The target was a DUF3775 domain-containing protein from an uncultured Roseobacter sp.

Target sequence: MLDIAVTKVAQIILYGHEIDRAEAELRGFLETLNEDECHSLIAIMWIGRDSFSADEYSEALETAKREAVTPTADYLIGTPHFADHLEAGLELLGTSASDAEQSLL

Starting nanobody, numbered sequentially along the chain: DVQLVESGGGSVQAGGSLRLSCAASGKTDSLITMGWFRQAPGKEREGVAAGFSTVNRTYYADSVKGRFTVSLDNAENTVYLQMNSLKPEDTALYYCAAVEEPLLNPFSPSNYDYWGQGTQVTVSS

In silico complex, binder last:
């Protein structure tokens, strides 16, 4: 079970596709997340980036908890292709990223 | 491959300032995080400051906040560490480090792939 709602991940992905004009909005949204949501978000991105396999979600989550020093917004936004990684991560974890994104449009 | 070369170390009296430079060469276009570490004799290497080029953000260890400033010069592939209000406890061998990704923990030496040889900073009372 993800600690962040899929619709929140989808909103972040949509901001990421428009990052040139939506960075401030994305930062504000990310700052509303609690620690558990931030760690889950990072784990999803790591799975989509192929740093962990989908069956290693719990290990990715524990690693994010242990390593967390920089603000999640800086880390996520600073990661090249983060929105694509999040989309891939949701798909690998059994969730349709495109369906979740469509529900917000 | 990336090579890092530090310079600007030296001796200074307490309260003084020094500016360290780290020149990067090789395949530097992919570098995202550059950091400064230091190691005093008999102590573990510790993170001092770091910056992410992709979001133009910098981070500092508590012991140096307000005294040290990192800046990046992407045109010259150089990172600087401006050290003001230096104290004897800042005496150490200072290392530049770099990696091709942003870091959740930029103060852990194990998260960096490229290292310079170090430049000595000595602060006398």
């Amino acid at each position: 079970m993800l600690d962040i709602a899929v619709t929140k991940v989808a909103q972040i992905i949509l901001y990421g596709h428009e990052i040139d004009r939506a960075e401030a909005e994305l930062r504000g949204f990310l700052e509303t997340l609690n620690e558990d949501e931030c760690h889950s978000l990072i784990a999803i991105m790591w799975i989509g980036r192929d740093s962990f396999s989908a069956d290693e979600y719990s290990e990715a989550l524990e690693t994010a908890k242990r390593e967390a020093v920089t603000p999640t917004a800086d880390y996520l936004i600073g990661t090249p292709h983060f929105a694509d990684h999040l989309e891939a991560g949701l798909e690998l974890l059994g969730t349709s990223a495109s369906d979740a994104e469509q529900s917000l449009l | 491959d990336v090579q890092l070369v530090e310079s600007g170390g030296g001796s200074v009296q307490a309260g003084g300032s020094l500016r360290l430079s780290c020149a990067a060469s090789g395949k530097t276009d992919s570098l995202i995080t550059m950091g400064w570490f230091r190691q005093a004799p008999g102590k573990e290497r510790e993170g001092v400051a770091a910056g992410f080029s992709t979001v133009n953000r910098t981070y500092y260890a508590d012991s140096v906040k307000g005294r040290f400033t990192v800046s990046l010069d992407n045109a010259e592939n150089t990172v600087y560490l401006q050290m003001n209000s230096l104290k004897p406890e800042d005496t150490a061998l200072y290392y530049c480090a770099a990696v091709e990704e942003p870091l959740l923990n930029p103060f852990s030496p194990s998260n960096y792939d490229y290292w310079g040889q170090g430049t000595q900073v000595t602060v006398s009372s």

All structures and changes in binding described here came from computational predictions of the interface, and none was measured.

The first step changed the binder's Pro102, in CDR3, to Lys, which according to the structural model greatly decreased binding. The proline had rested against the target's Tyr75, Gly78 and Thr79, at the end of a helix. Lysine kept Tyr75 and Gly78 and hydrogen-bonded to the Asp74 backbone, but the binder's Ile32 and Phe52 left target Pro80 and Thr70, and its Thr54 lost a hydrogen bond to the Gly78 backbone. The long, charged side chain probably crowded this spot and displaced neighboring loops. The starting design remained the reference.

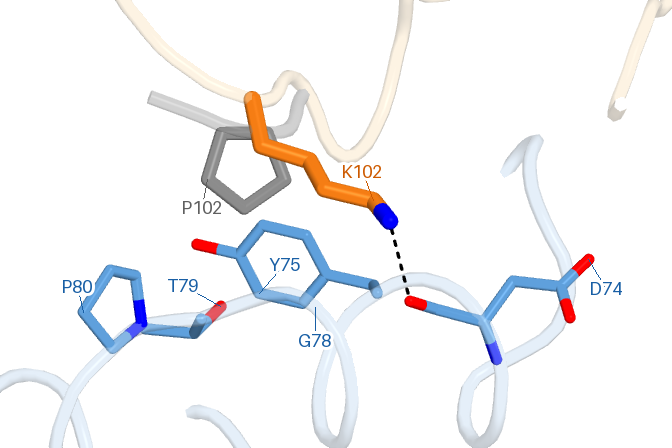
Pro102 to Lys near target Tyr75 and Gly78, with the old side chain gray, the new one orange and target residues blue. These views use one predicted model apiece and draw its polar contacts as dashes; the text goes by what most predictions agree on, which may be fewer bonds.

The variant combining Leu103 to Gly and Asn111 to Ser, both in CDR3, was dropped, with far worse predicted binding. The Leu103 backbone had hydrogen-bonded to target Thr70, and Asn111 to Glu67. Both bonds disappeared, Gly103 only grazed Tyr75, and the binder's Pro106 came off target Val69. A more flexible backbone or a shorter polar side chain could each have contributed.

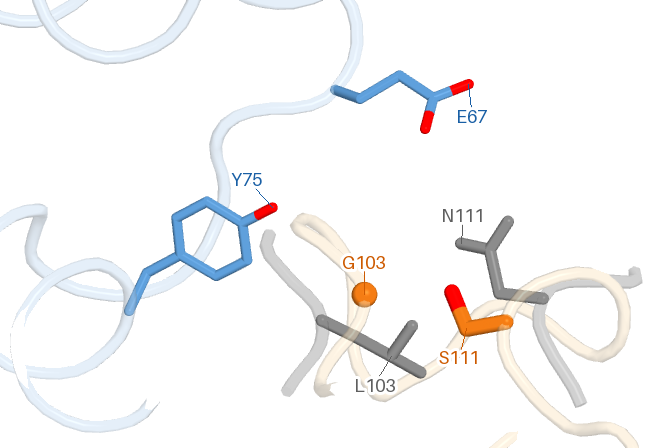
Leu103 to Gly and Asn111 to Ser, with target Glu67 and Tyr75.

With Leu104 to Thr, predicted binding came out about equal to the reference, which was retained. This CDR3 leucine sat in a pocket lined by the target's Ile42, Trp46, Ala64, Glu67 and Tyr75, while its backbone paired with the target loop at Val69 and Thr70. Threonine preserved the pairing and no longer reached Ile42 or Ala64, but added a hydrogen bond to the Glu67 backbone, which may have offset the lost packing.

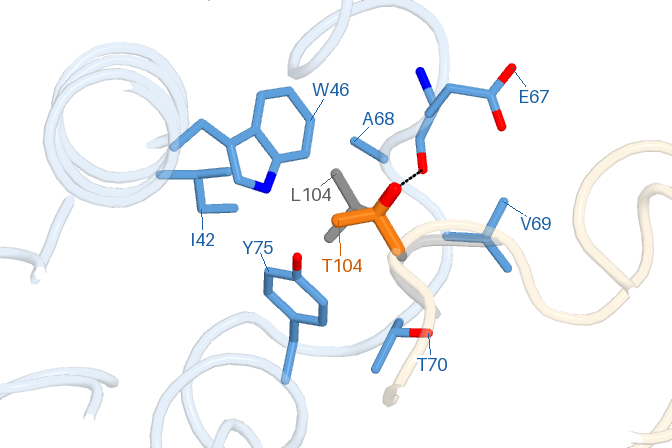
Leu104 to Thr among target Ile42, Trp46, Glu67 and Tyr75.

Swapping Glu100 to Asp in CDR3 left an equally good binder in the prediction, and the mutation was not kept. Neither residue made steady contact with the target, and the charge was unchanged.

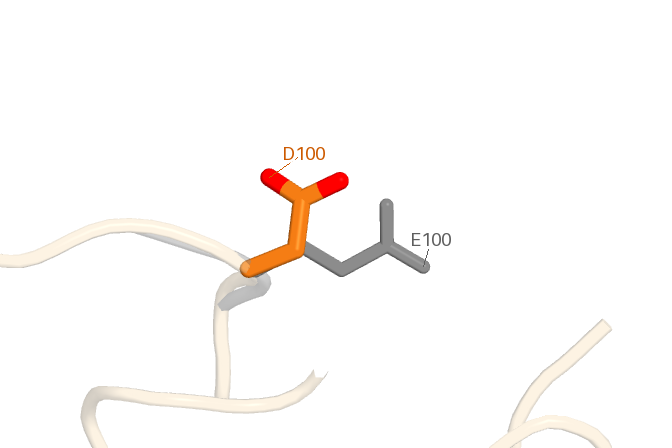
Glu100 to Asp, with no target residue near enough to show.

The Pro102 to Ala mutation boosted predicted affinity and became the reference. Alanine still lay against the target's Tyr75 and Gly78, though no longer Thr79, and the binder's Phe52 gained contact with Asp74. Considered alongside lysine, this suggested that the helix surface suited a small side chain. Removing the proline ring may also have let CDR3 settle more comfortably.

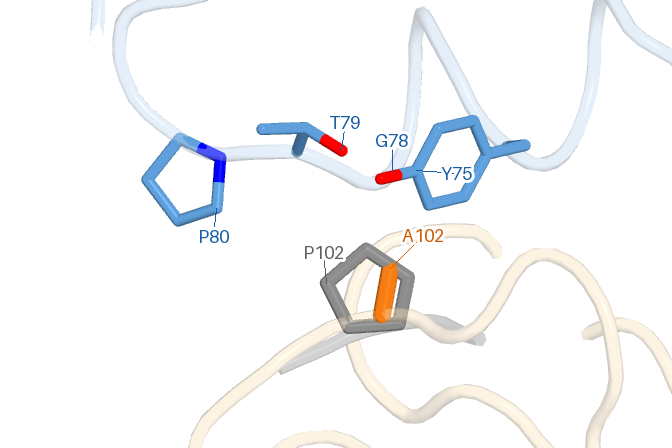
Pro102 to Ala beside target Tyr75, Gly78 and Thr79.

According to the model, changing Leu104 to Phe left binding essentially unaffected, so leucine stayed. The ring touched the same target residues as leucine, which in this reference included Ala68, and the binder's Asn105 gained a backbone hydrogen bond with Glu67. The pocket apparently had room for an aromatic ring, but extra nonpolar bulk alone brought no clear gain.

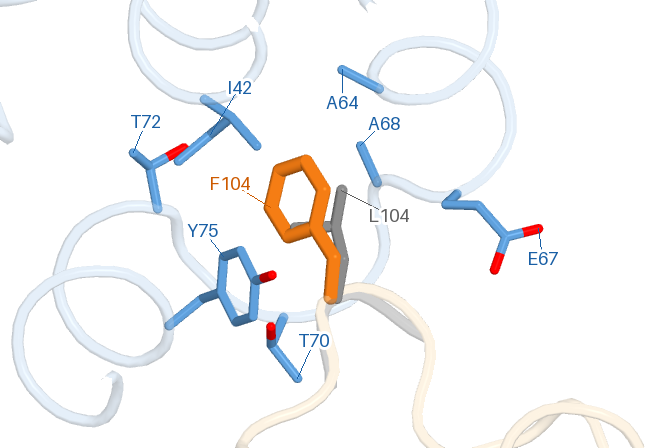
Leu104 to Phe among target Ile42, Ala64, Thr72 and Tyr75.

The variant pairing Phe52 to Gln in CDR2 with Leu104 to Thr was predicted to bind worse and was discarded. Glutamine traded the ring's packing on target Thr70 and Asp74 for a hydrogen bond to the Asp74 backbone. Thr104 withdrew from Ile42, Trp46, Ala64 and Ala68, and the binder's Tyr59 lost Pro71. Threonine had been tolerated on the starting design, which cast suspicion on the polar glutamine, but the background now differed and the effects could not be separated.

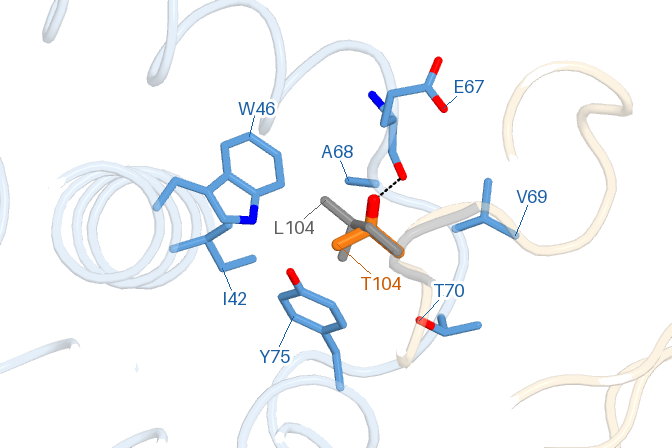
The Leu104 to Thr mutation of this pair, near target Trp46, Glu67 and Tyr75.

With Val55 to Leu in CDR2, modelled binding came out weaker than for the reference, and valine stayed. Valine had packed on Ile77 in the target helix, whereas leucine lay against Asp74 and Gly78. The neighboring binder residue, Thr54, lost both its packing and its hydrogen bond at Gly78. Leucine branches farther from the backbone than valine and may have intruded on the threonine's space.

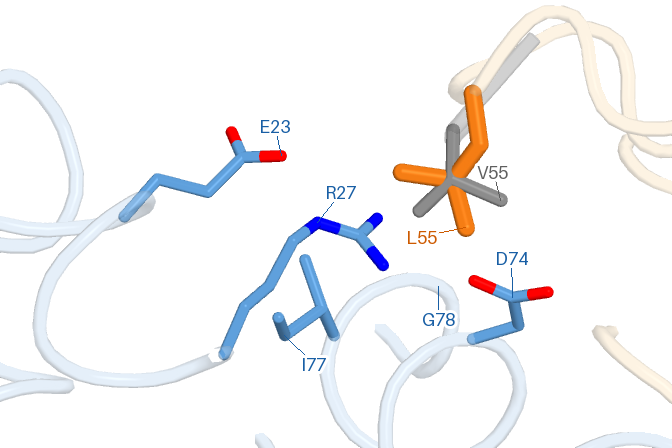
Val55 to Leu beside target Asp74, Ile77 and Gly78.

Swapping Asp29 to Ser in CDR1 left predicted binding about the same, and the reference stood. The position had no lasting target contact either way, so its negative charge seemed to matter little.

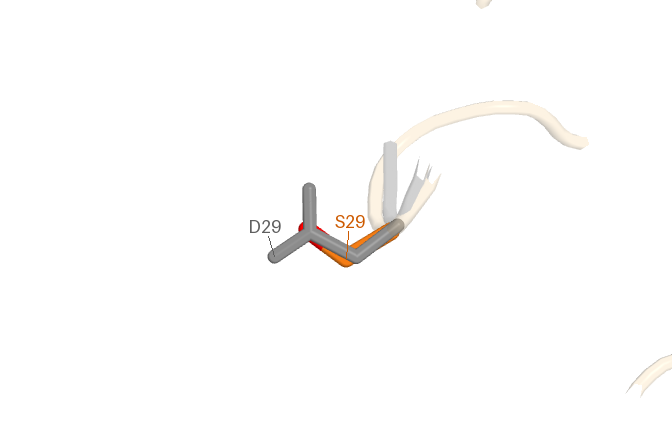
Asp29 to Ser, with no target residue close enough to draw.

The Leu103 to Gly mutation, this time alone, severely compromised predicted affinity and was rejected. The backbone hydrogen bond to target Thr70 survived, so the contacts did not explain the loss. The leucine side chain may have supported the shape of CDR3 next to the pocket-filling residue 104, a role that flexible glycine would fill poorly.

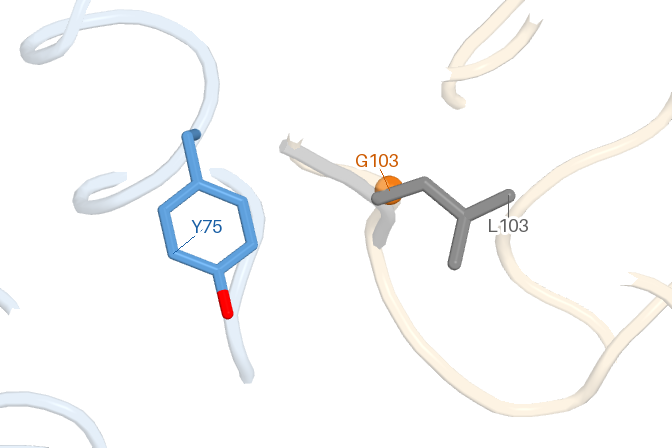
Leu103 to Gly near target Tyr75.

According to the structural model, Leu104 to Met decreased binding, and it was not carried forward. Methionine reached the same pocket residues and kept the backbone pairing, although the binder's Asn105 stopped packing on target Glu67. That small difference offered little explanation; the greater flexibility of methionine may have made it a less settled fit.

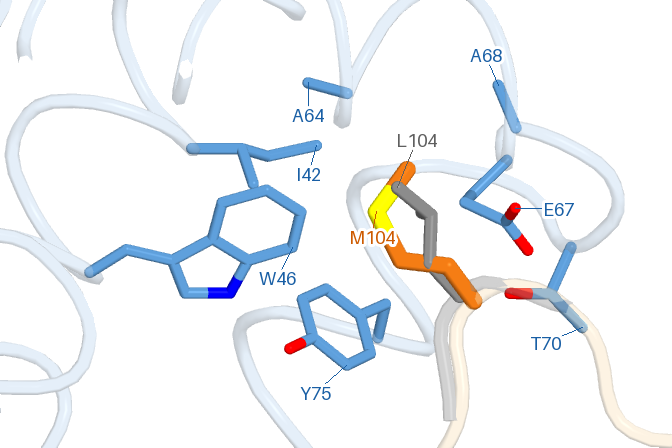
Leu104 to Met among target Ile42, Trp46, Ala64 and Tyr75.

The Leu104 to Tyr variant was predicted to bind better and became the new reference. Tyrosine kept all of leucine's contacts and also reached target Thr72, packing against it and forming a hydrogen bond. The binder's Asn105 gained a backbone bond with Glu67, while Phe52 came off Asp74. Phenylalanine had produced the same Asn105 bond without improvement, so the likely advantage was the tyrosine hydroxyl finding a polar partner in a largely nonpolar pocket.

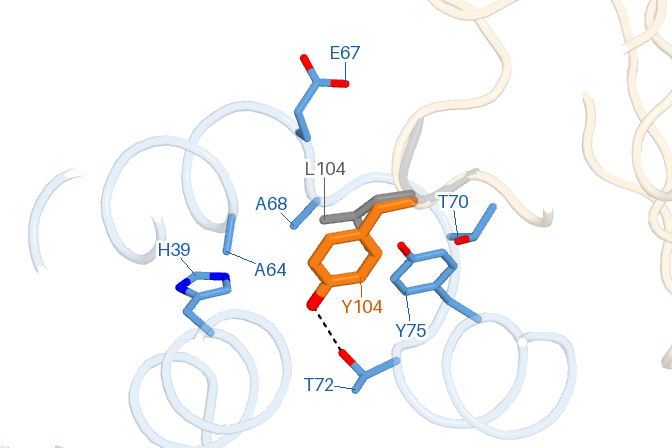
Leu104 to Tyr among target Ala64, Glu67, Thr72 and Tyr75.

With Arg57 to Trp in CDR2, computed binding came out weaker than for the reference, so arginine stayed. It had formed a salt bridge with target Asp74, despite lying near the like-charged Arg27. Tryptophan packed on Pro71 and Asp74 and hydrogen-bonded to the latter, but could not replace the charge pair. The binder's Tyr59 also lost its hold on Asp74, and Tyr104 shifted its packing from Thr72 to Thr70. The interactions around Asp74 seemed worth more than relief from the repulsion.

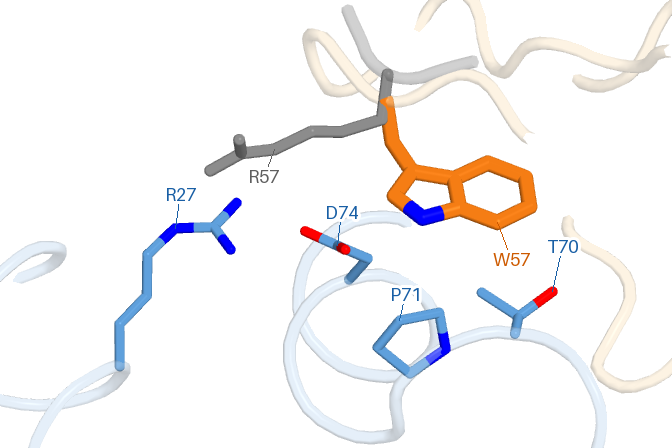
Arg57 to Trp near target Arg27, Pro71 and Asp74.

Swapping Asp113 to Lys in CDR3 gave an equally good binder in the model and was not adopted. Neither side chain engaged the target steadily, which probably explained why even a charge reversal made little difference.

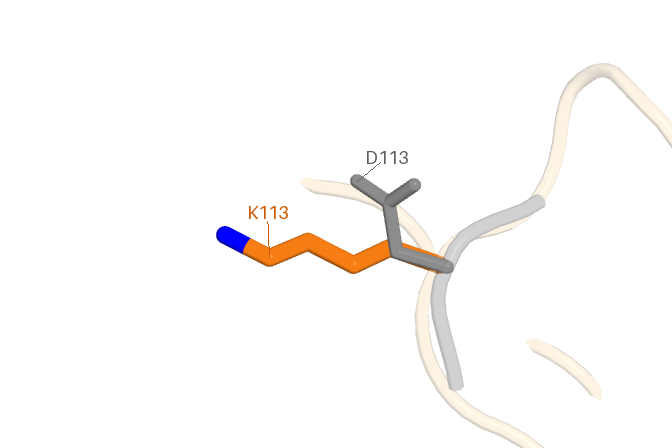
Asp113 to Lys, with no target residue within drawing range.

The Leu103 to Trp mutation compromised predicted affinity and was set aside. Tryptophan only brushed the target's Thr70 and Tyr75, and the backbone bond to Thr70 was lost. The binder's Phe52 gained contact with Asp74 and Tyr75, and Asn105 took over from Asn111 in hydrogen bonding to Glu67, but the salt bridge from binder Glu101 to target Arg49 broke. The bulky ring appeared to rearrange its surroundings without finding a useful surface of its own.

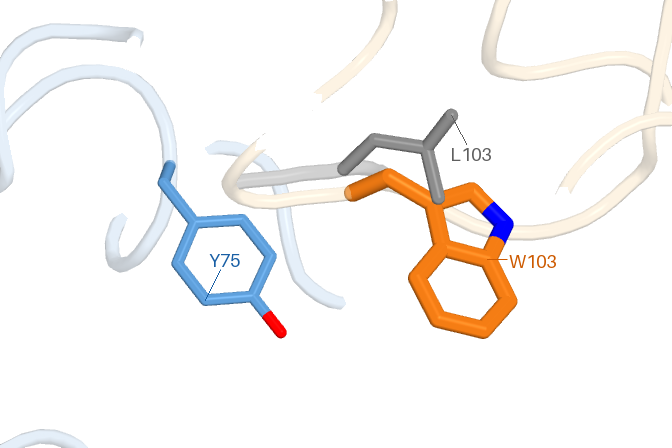
Leu103 to Trp near target Tyr75.

According to the model, Val55 to Ile together with Asp113 to Lys left binding about unchanged, and neither was kept at this step. Unlike leucine, isoleucine held on to target Ile77 while adding Asp74, perhaps because it shares valine's branching next to the backbone. Lys113 again stayed clear of the target. The salt bridge between binder Glu101 and target Arg49 was lost with no evident net cost.

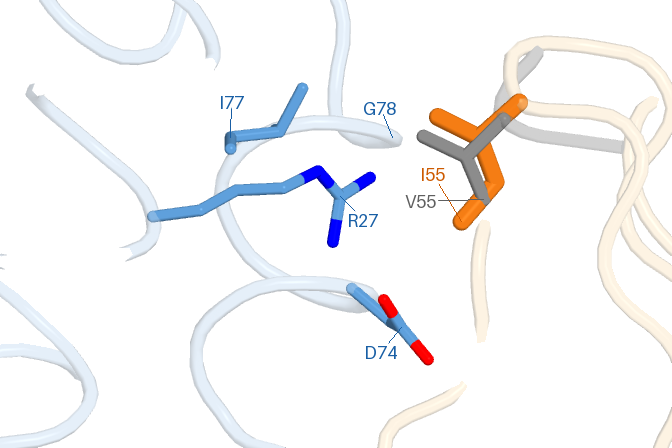
The Val55 to Ile mutation of this pair, beside target Asp74, Ile77 and Gly78.

The variant combining Phe52 to Leu with Val55 to Ile showed better predicted binding and became the reference. Ile55 again packed on the target's Asp74 and Ile77. Leu52 gave up phenylalanine's contact with Thr70 and only skimmed Asp74 and Gly78, while the binder also lost the Glu101 salt bridge and the Leu103 backbone bond. These contacts did not account for the gain. Ile55 had made no difference alongside Lys113, so the smaller residue at 52, or the two together, may have seated CDR2 better, but Leu52 was never tried alone.

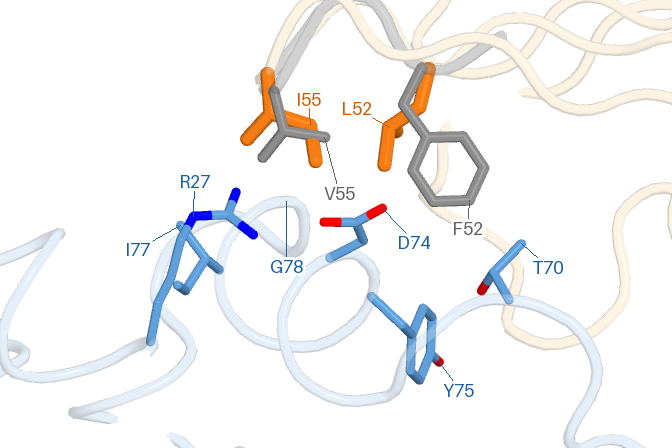
Phe52 to Leu and Val55 to Ile, near target Thr70, Asp74, Ile77 and Gly78.

With Tyr104 to Glu and Phe107 to Ile, both in CDR3, predicted binding came out far weaker than for the reference, and the pair was dropped. Tyrosine had filled the target pocket and phenylalanine had covered Val69. The model could not place the variant on the target with confidence, so no new contacts could be assigned. Burying a negative charge among nonpolar residues and beside target Glu67 was a plausible cause, though Ile107 may have contributed.

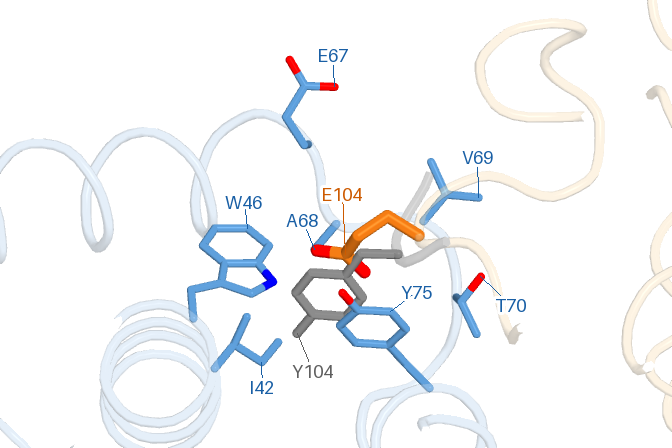
The Tyr104 to Glu mutation of this pair, with target Ile42, Trp46, Glu67 and Tyr75.

Swapping Leu52 to Ile and Tyr59 to Phe left a much weaker binder in the prediction, and the reference stood. Tyr59, in CDR2, had packed on target Thr70 and Asp74 and hydrogen-bonded to Asp74. Phenylalanine, lacking the hydroxyl, lost Asp74 and lay on Thr70 and Pro71, while Ile52 made only glancing contact with Thr70. The binder's Ile55 also left Ile77 and Pro106 left Thr70, although Leu103 regained its backbone bond. The missing hydroxyl was a likely factor, but its effect was not isolated.

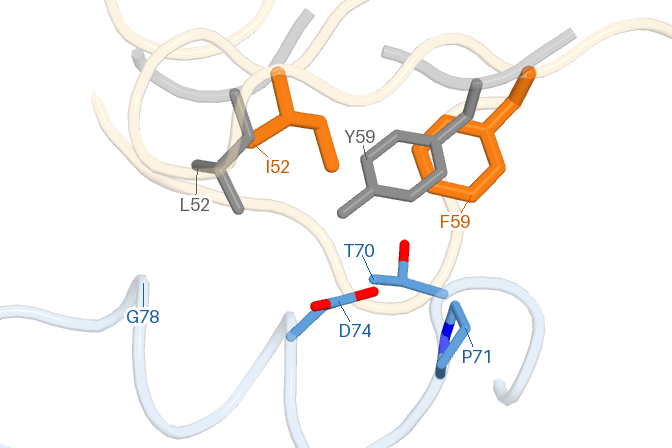
Leu52 to Ile and Tyr59 to Phe, near target Thr70, Pro71 and Asp74.

The best design overall carried Phe52 to Leu, Val55 to Ile, Pro102 to Ala and Leu104 to Tyr. It was predicted to bind far better than the starting nanobody, with a confidently modelled interface.

Final sequence: DVQLVESGGGSVQAGGSLRLSCAASGKTDSLITMGWFRQAPGKEREGVAAGLSTINRTYYADSVKGRFTVSLDNAENTVYLQMNSLKPEDTALYYCAAVEEALYNPFSPSNYDYWGQGTQVTVSS

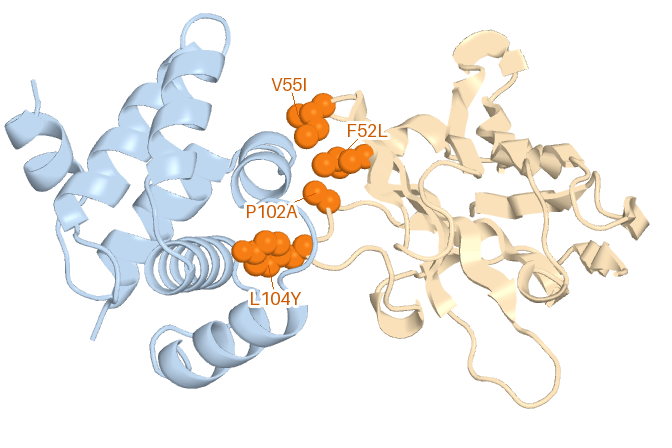
The final complex, with the target pale blue, the binder pale orange and the side chains that differ from the start as orange spheres.

The predictions favored a binder whose CDR3 paired its backbone with the target's Val69 and Thr70 and filled the adjacent pocket from position 104. Tyrosine served best there, combining a ring for Ile42, Trp46 and Tyr75 with a hydroxyl for Thr72. Small alanine suited position 102, against Tyr75, and leucine suited 103 despite little direct contact. Binder residues Asn105, Pro106, Phe107 and Asn111 completed the grip on the target stretch from Glu67 to Thr70.

In CDR2, the predictions favored a positive charge at 57 and a hydrogen-bonding tyrosine at 59, both addressing target Asp74. They also favored valine or isoleucine at 55, which reached Ile77 while leaving binder Thr54 on Gly78, and leucine at 52 when paired with Ile55.

The mutations to avoid, on these predictions, were lysine at 102, glycine or tryptophan at 103, methionine at 104, leucine at 55 and tryptophan at 57. Glutamate at 104, phenylalanine at 59 and glutamine or isoleucine at 52 were suspect but appeared only in combinations. Mutations at binder positions 29, 100 and 113, which had no steady target contact, offered no predicted gain.